Q: A phenylalanine on a helix sits amid arginines at this site on the target, the protein component of ribonuclease P from Hoyosella. A 79-residue minibinder is set against it.

Target: MLPPANRIRSHREFTKTVRGGVKVGQRDIVLYILRSDETELARTGGPRFGLIVSKAVGNAVERHRVSRVLRHAISRVCANVDWRADVVVRALPRSRDSSYFEMIHQLERGLSRADVLAGAR

Starting binder: RRRRRRLLLNGGAENEEEAEEAFQAMEDYRDRIINSDDPEEAEDDYDFIEGASNFYVLELGIDEEYADEFLDDLRRALQ

Structure prediction before any mutation:
Amino acid sequence: MLPPANRIRSHREFTKTVRGGVKVGQRDIVLYILRSDETELARTGGPRFGLIVSKAVGNAVERHRVSRVLRHAISRVCANVDWRADVVVRALPRSRDSSYFEMIHQLERGLSRADVLAGAR
Amino acid sequence: RRRRRRLLLNGGAENEEEAEEAFQAMEDYRDRIINSDDPEEAEDDYDFIEGASNFYVLELGIDEEYADEFLDDLRRALQ
């Protein structure tokens, strides 16, 4: 779905984002957002995303659906996200009933509140 | 020991180091949670590592059955 350059791919990056980033709650998801202050271009692939869809969300079928819906929604918003941002998206139990459009909306609201969406630089 | 760990993880070169770090983080959190004298802190640590283990399985090649067993053990210890 997302290219490797747009995925969080290490324990260190995941931990920094969840423990050190800002936490932004929405109805069906929580966002953890960390924006680098660095101006260097060591990061050339754009924003990076990670997912948490744990057993609290539901059974294996339900979790797979939520993961797919979230990945599609992230793909849709990715181009409008600050290239320096690392974002971990945690699905809450209510996400089991969330639609694709509701996920897009919540992602956009949360990212905007953290000032990393659309013109946020 | 290290050679056996690398074979057991069976990760490609690209994920090998990250998978080893993830596995070590899980074992470190196991020790922190099981040996904790602060129930609130143990619950916070569990909440973190539960999410992280899901991420490790999906992105870093950590074995799903291992992660499931790991979380079951911790949940039992917190009861």

How should the outcomes be read?

A: Structures and effects on binding are all computed, so they are plausible estimates rather than measurements. That phenylalanine is the target's F14. Each trial edits the binder and is compared with the best design so far.

Q: What comes of G12D+G51L, in a loop and helix 3?

A: Predicted binding is improved, and both edits are kept. Binder G51 only grazes target F14, I52 and R90, whereas leucine rests against I52; position 12 makes no lasting contact. Added nonpolar contact may help, but neither edit is tested alone. The pose also shifts, costing binder E59 its salt bridge to target R7, among other contacts.

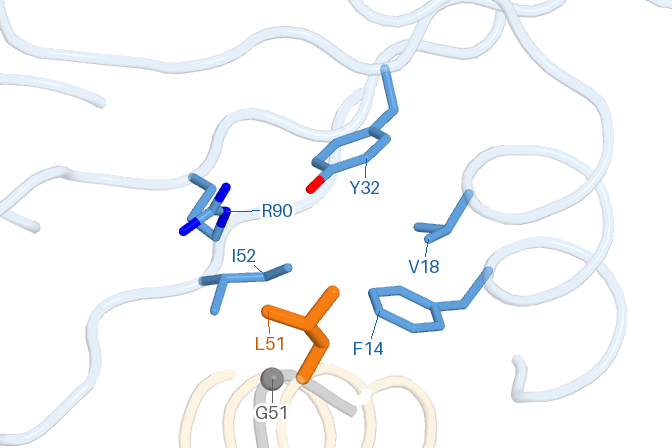
G51L near target F14, I52 and R90, with the old side chain gray, the new one orange and target residues blue. The close-ups each come from a single predicted structure, whose polar contacts are dashed; only those that persist from model to model count as bonds in the text.

Q: And L51A+L58N, both in helix 3?

A: This is expected to be a much weaker binder, with no reliable placement. Binder L51 lies against target I52, and binder L58 against target L51 and V53. Smaller or more polar replacements plausibly leave this hydrophobic strand poorly covered.

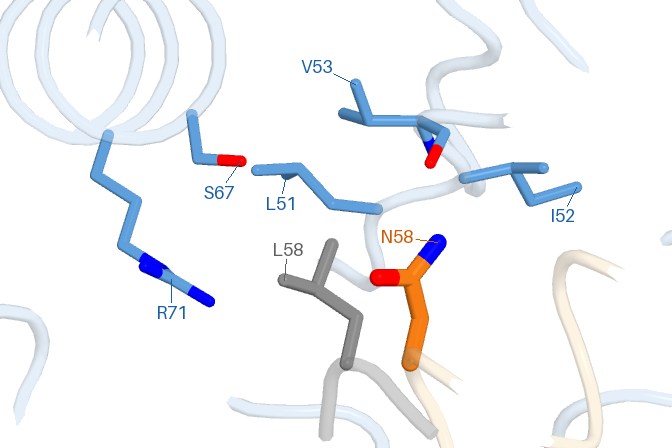
L58N laid onto the earlier pose, near target L51, V53 and R71.

Q: What about E59W, in the same helix?

A: It is predicted to bind far worse, and its pose is uncertain. Binder E59 hydrogen-bonds to the backbone of target L51 and forms a salt bridge with R71. Tryptophan is bulky and uncharged, and nothing replaces the lost carboxylate.

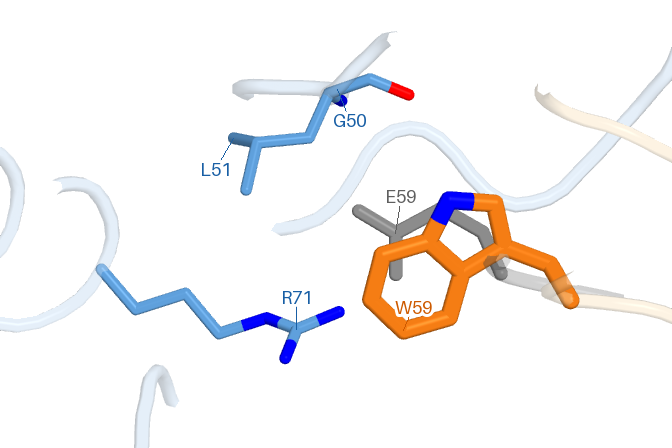
E59W laid onto the earlier pose, near target G50, L51 and R71.

Q: How does Y56N, also in helix 3, fare?

A: Predicted binding is sharply reduced, with no dependable pose. Binder Y56 both leans on target H11 and hydrogen-bonds to it. Asparagine can form hydrogen bonds, but probably lacks the reach and ring surface needed here.

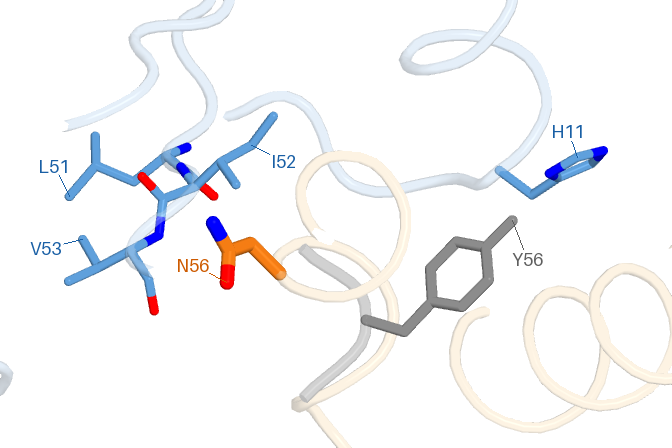
Y56N laid onto the earlier pose, near target H11.

Q: What does D47E+E59D do?

A: The modelled interface deteriorates. Binder position 47 has no steady partner either way, and D59 keeps the bonds to target L51's backbone and R71. Binder E21 even gains contact with target H11, so the contacts do not explain the decline.

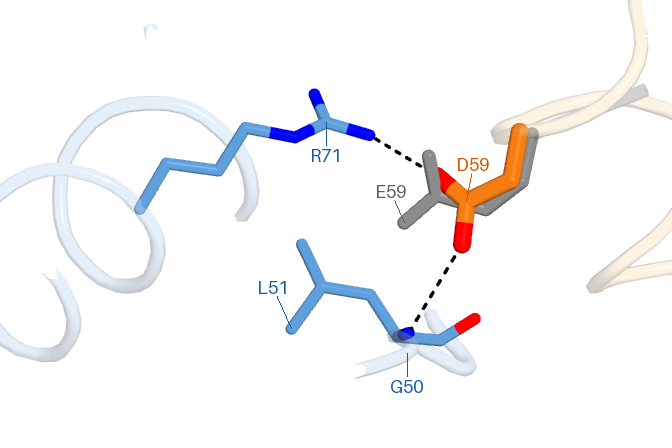
E59D near target G50, L51 and R71.

Q: And L51D?

A: It is computed to be highly unfavorable, leaving the binder without a clear position. The leucine's contact with target I52 is nonpolar, and a charge there is probably costly to shield from water, even with target R90 nearby.

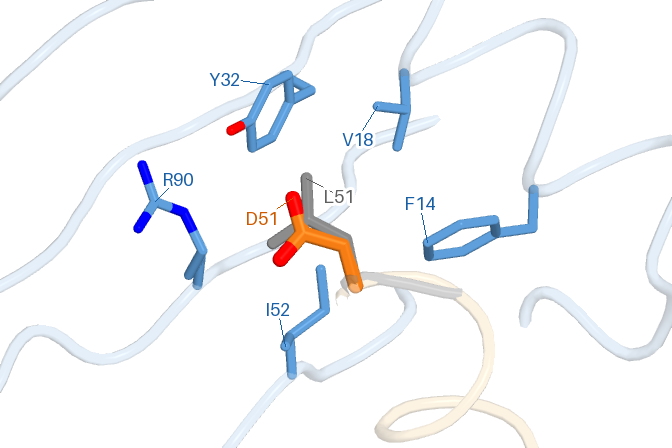
L51D laid onto the earlier pose, near target F14, I52 and R90.

Q: What happens with L51I+E59F?

A: The design is predicted to bind much worse, and no trustworthy pose emerges. Isoleucine changes the shape offered to target I52, while phenylalanine removes the charge paired with target R71. Either or both could be responsible.

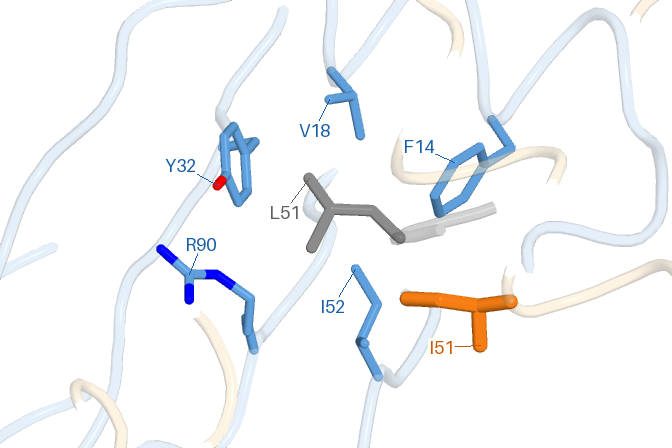
L51I laid onto the earlier pose, near target F14, I52 and R90.

Q: What about D44A, in helix 3?

A: This is expected to be a stronger binder, and it becomes the best design so far. Binder D44's salt bridge with target R19 disappears, and alanine makes no lasting contact. Meanwhile binder E21 settles against target H11 and hydrogen-bonds to its backbone. Those contacts also appear with D47E+E59D, so they are an incomplete explanation; alanine's preference for helices may contribute.

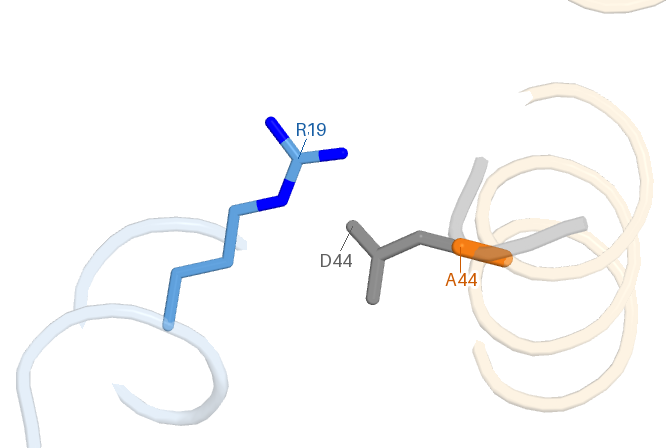
D44A near target R19.

Q: How does L51Y+A52E turn out?

A: Predicted binding is reduced, and the binder sits differently. Binder Y51 touches target F14, G50, L51 and I52 and hydrogen-bonds to the I8 backbone. Binder position 52 trades contact with target F14 for a salt bridge to R7. The larger side chains may not fit the earlier arrangement, and their new contacts apparently do not compensate.

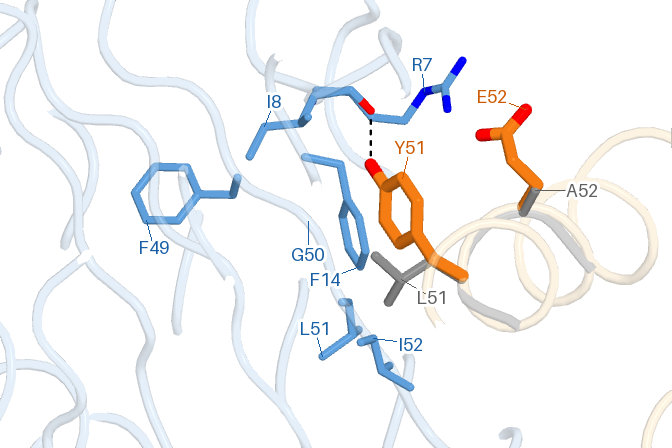
L51Y+A52E near target R7, I8, F14 and I52, with the old binder laid onto the new pose.

Q: And N15D+E59L, in helices 2 and 3?

A: The pair is computed to be strongly unfavorable, with the placement left in doubt. Binder N15 only brushes target R9, whereas E59 bonds to target R71 and the L51 backbone. Losing that carboxylate is the likelier cause, though the edits are not separated.

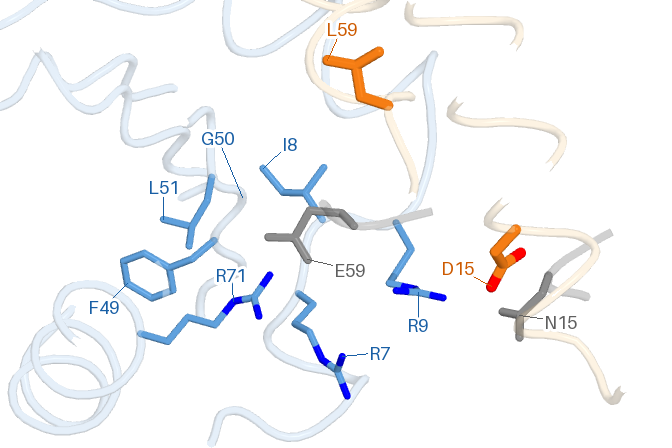
N15D+E59L laid onto the earlier pose, near target R9, L51 and R71.

Q: What comes of F48M+E64D, in helices 3 and 4?

A: The modelled interface deteriorates greatly. Binder F48 spans target F14, T15, V18 and R19, but methionine retains only V18 and R19. Binder E64 pairs with target K55 and R63, while the shorter aspartate reaches only K55. Both losses may matter, and new contacts from binder L51 and F55 do not offset them.

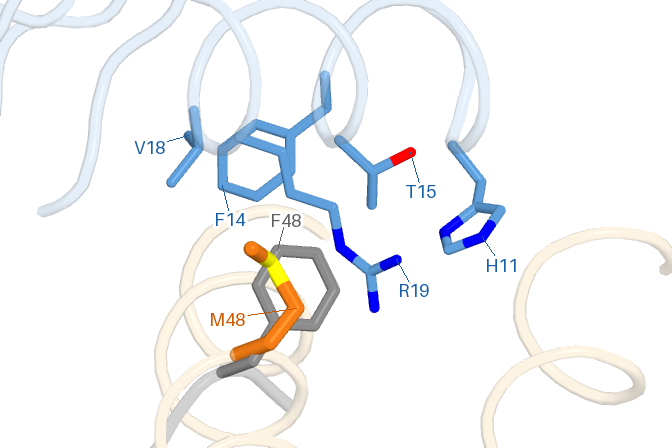
F48M near target F14, T15, V18 and R19.

Q: What about A52I?

A: It is expected to be a far weaker binder. Binder A52 sits against target F14, and isoleucine touches H11 as well. However, binder E21 loses its hold on H11, and E18 its contact with target S10. The extra bulk probably eases helix 2 away from the target.

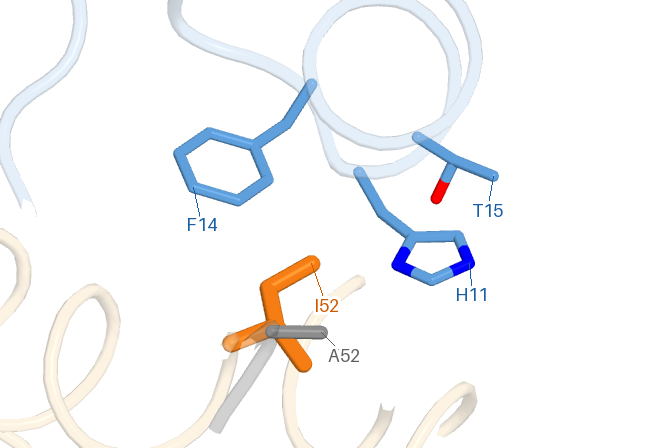
A52I near target H11, F14 and T15.

Q: How does L58H fare?

A: It is predicted to bind worse. Binder L58 covers target L51, I52 and V53 and has a main-chain hydrogen bond with R71. Histidine merely skims R71, apparently offering nothing in place of those contacts. A new salt bridge from binder D45 to target R19 is not enough.

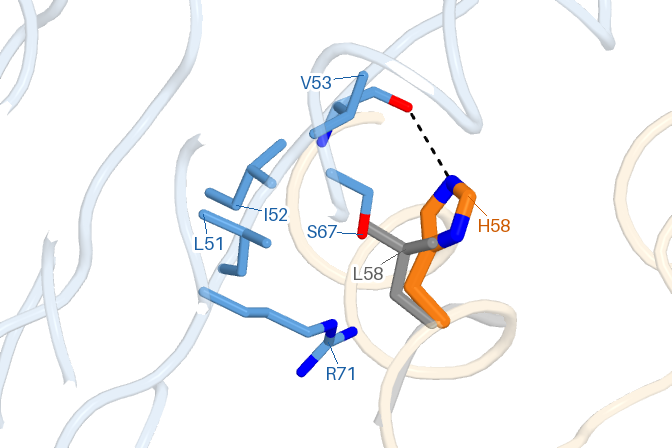
L58H near target L51, I52, V53 and R71.

Q: And E18A, in helix 2?

A: Predicted binding is essentially unchanged, and the edit is not kept. Binder E18 lies along target R9 and S10, while alanine only just reaches R9. This loop contact seems to contribute little.

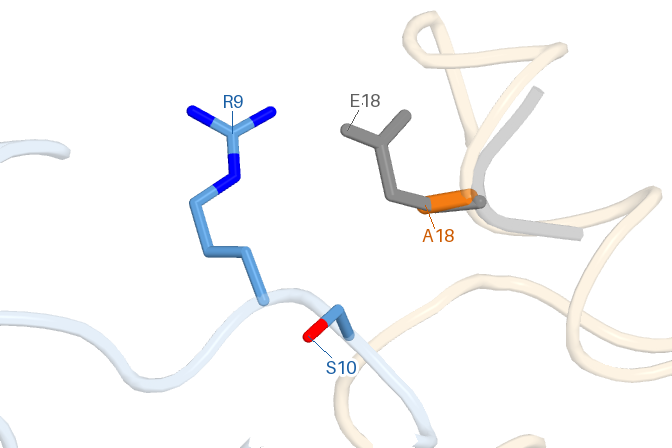
E18A near target R9 and S10.

Q: What does R32E+E59W do?

A: Predicted binding is greatly reduced, with no credible pose. Binder R32, in helix 2, lies near the like-charged target R19, so an acid might suit it. But E59W alone already has this outcome, which masks any effect of R32E.

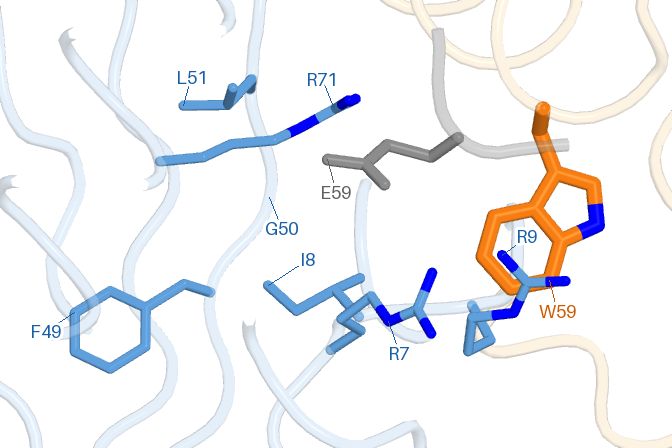
E59W laid onto the earlier pose, near target R7, L51 and R71.

Q: What about L58E+E59M?

A: The modelled interface improves, and both edits are kept. Binder E58 gives up the leucine's contacts with target I52 and V53 but retains L51 and the main-chain bond with R71. It adds a hydrogen bond to target S67 and takes over the R71 salt bridge. Binder M59 drops the glutamate's polar bonds and nestles against target R7, G50 and L51. Moving the charge plausibly frees position 59 to be nonpolar, though neither edit is tested alone.

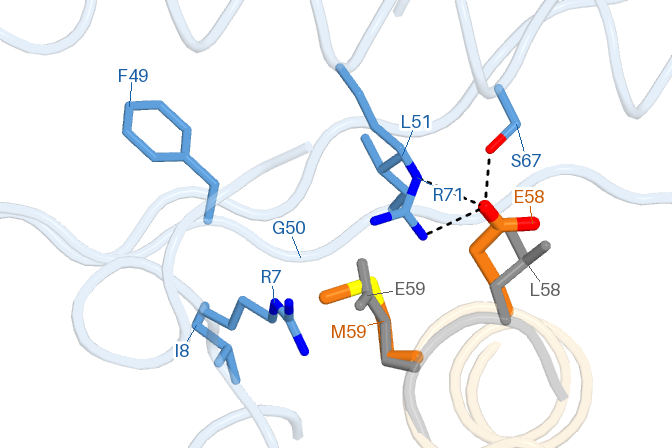
L58E+E59M near target R7, G50, L51, S67 and R71.

Q: Which design is best overall?

A: The one carrying G12D+D44A+G51L+L58E+E59M. It is predicted to bind far better than the start, with a confidently modelled interface.

Final binder: RRRRRRLLLNGDAENEEEAEEAFQAMEDYRDRIINSDDPEEAEADYDFIELASNFYVEMLGIDEEYADEFLDDLRRALQ

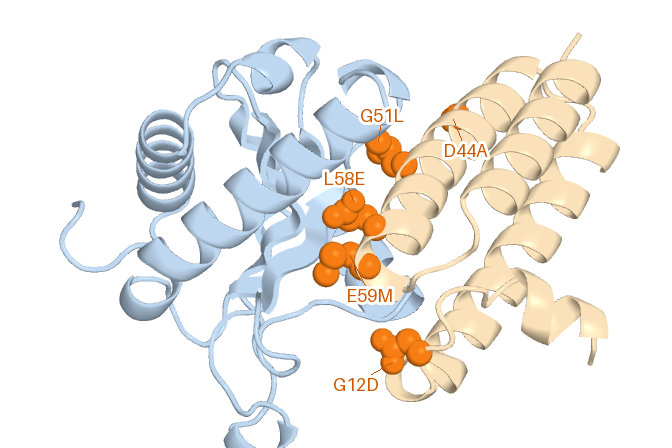
The final complex, with the target pale blue, the binder pale orange and side chains that differ from the start as orange spheres.

Q: What does this target want from a binder?

A: The predictions favor a closely fitted nonpolar face on helix 3: phenylalanine at 48 across target F14 through R19, leucine at 51 against I52, a small alanine at 52 against F14, and tyrosine at 56 for H11. Binder F55 also lies against target I8 and F14, but is never varied.

Around that face, they favor an acid paired with target R71, best as binder E58 alongside M59. Binder E64 and D68 meet target K55, with E64 also reaching R63. Not every charge helps: alanine is preferred at 44 and tolerated at 18.

They disfavor a charge at 51, bulk at 52, asparagine at 56, histidine at 58, and removing the acid at 59 without giving target R71 another partner.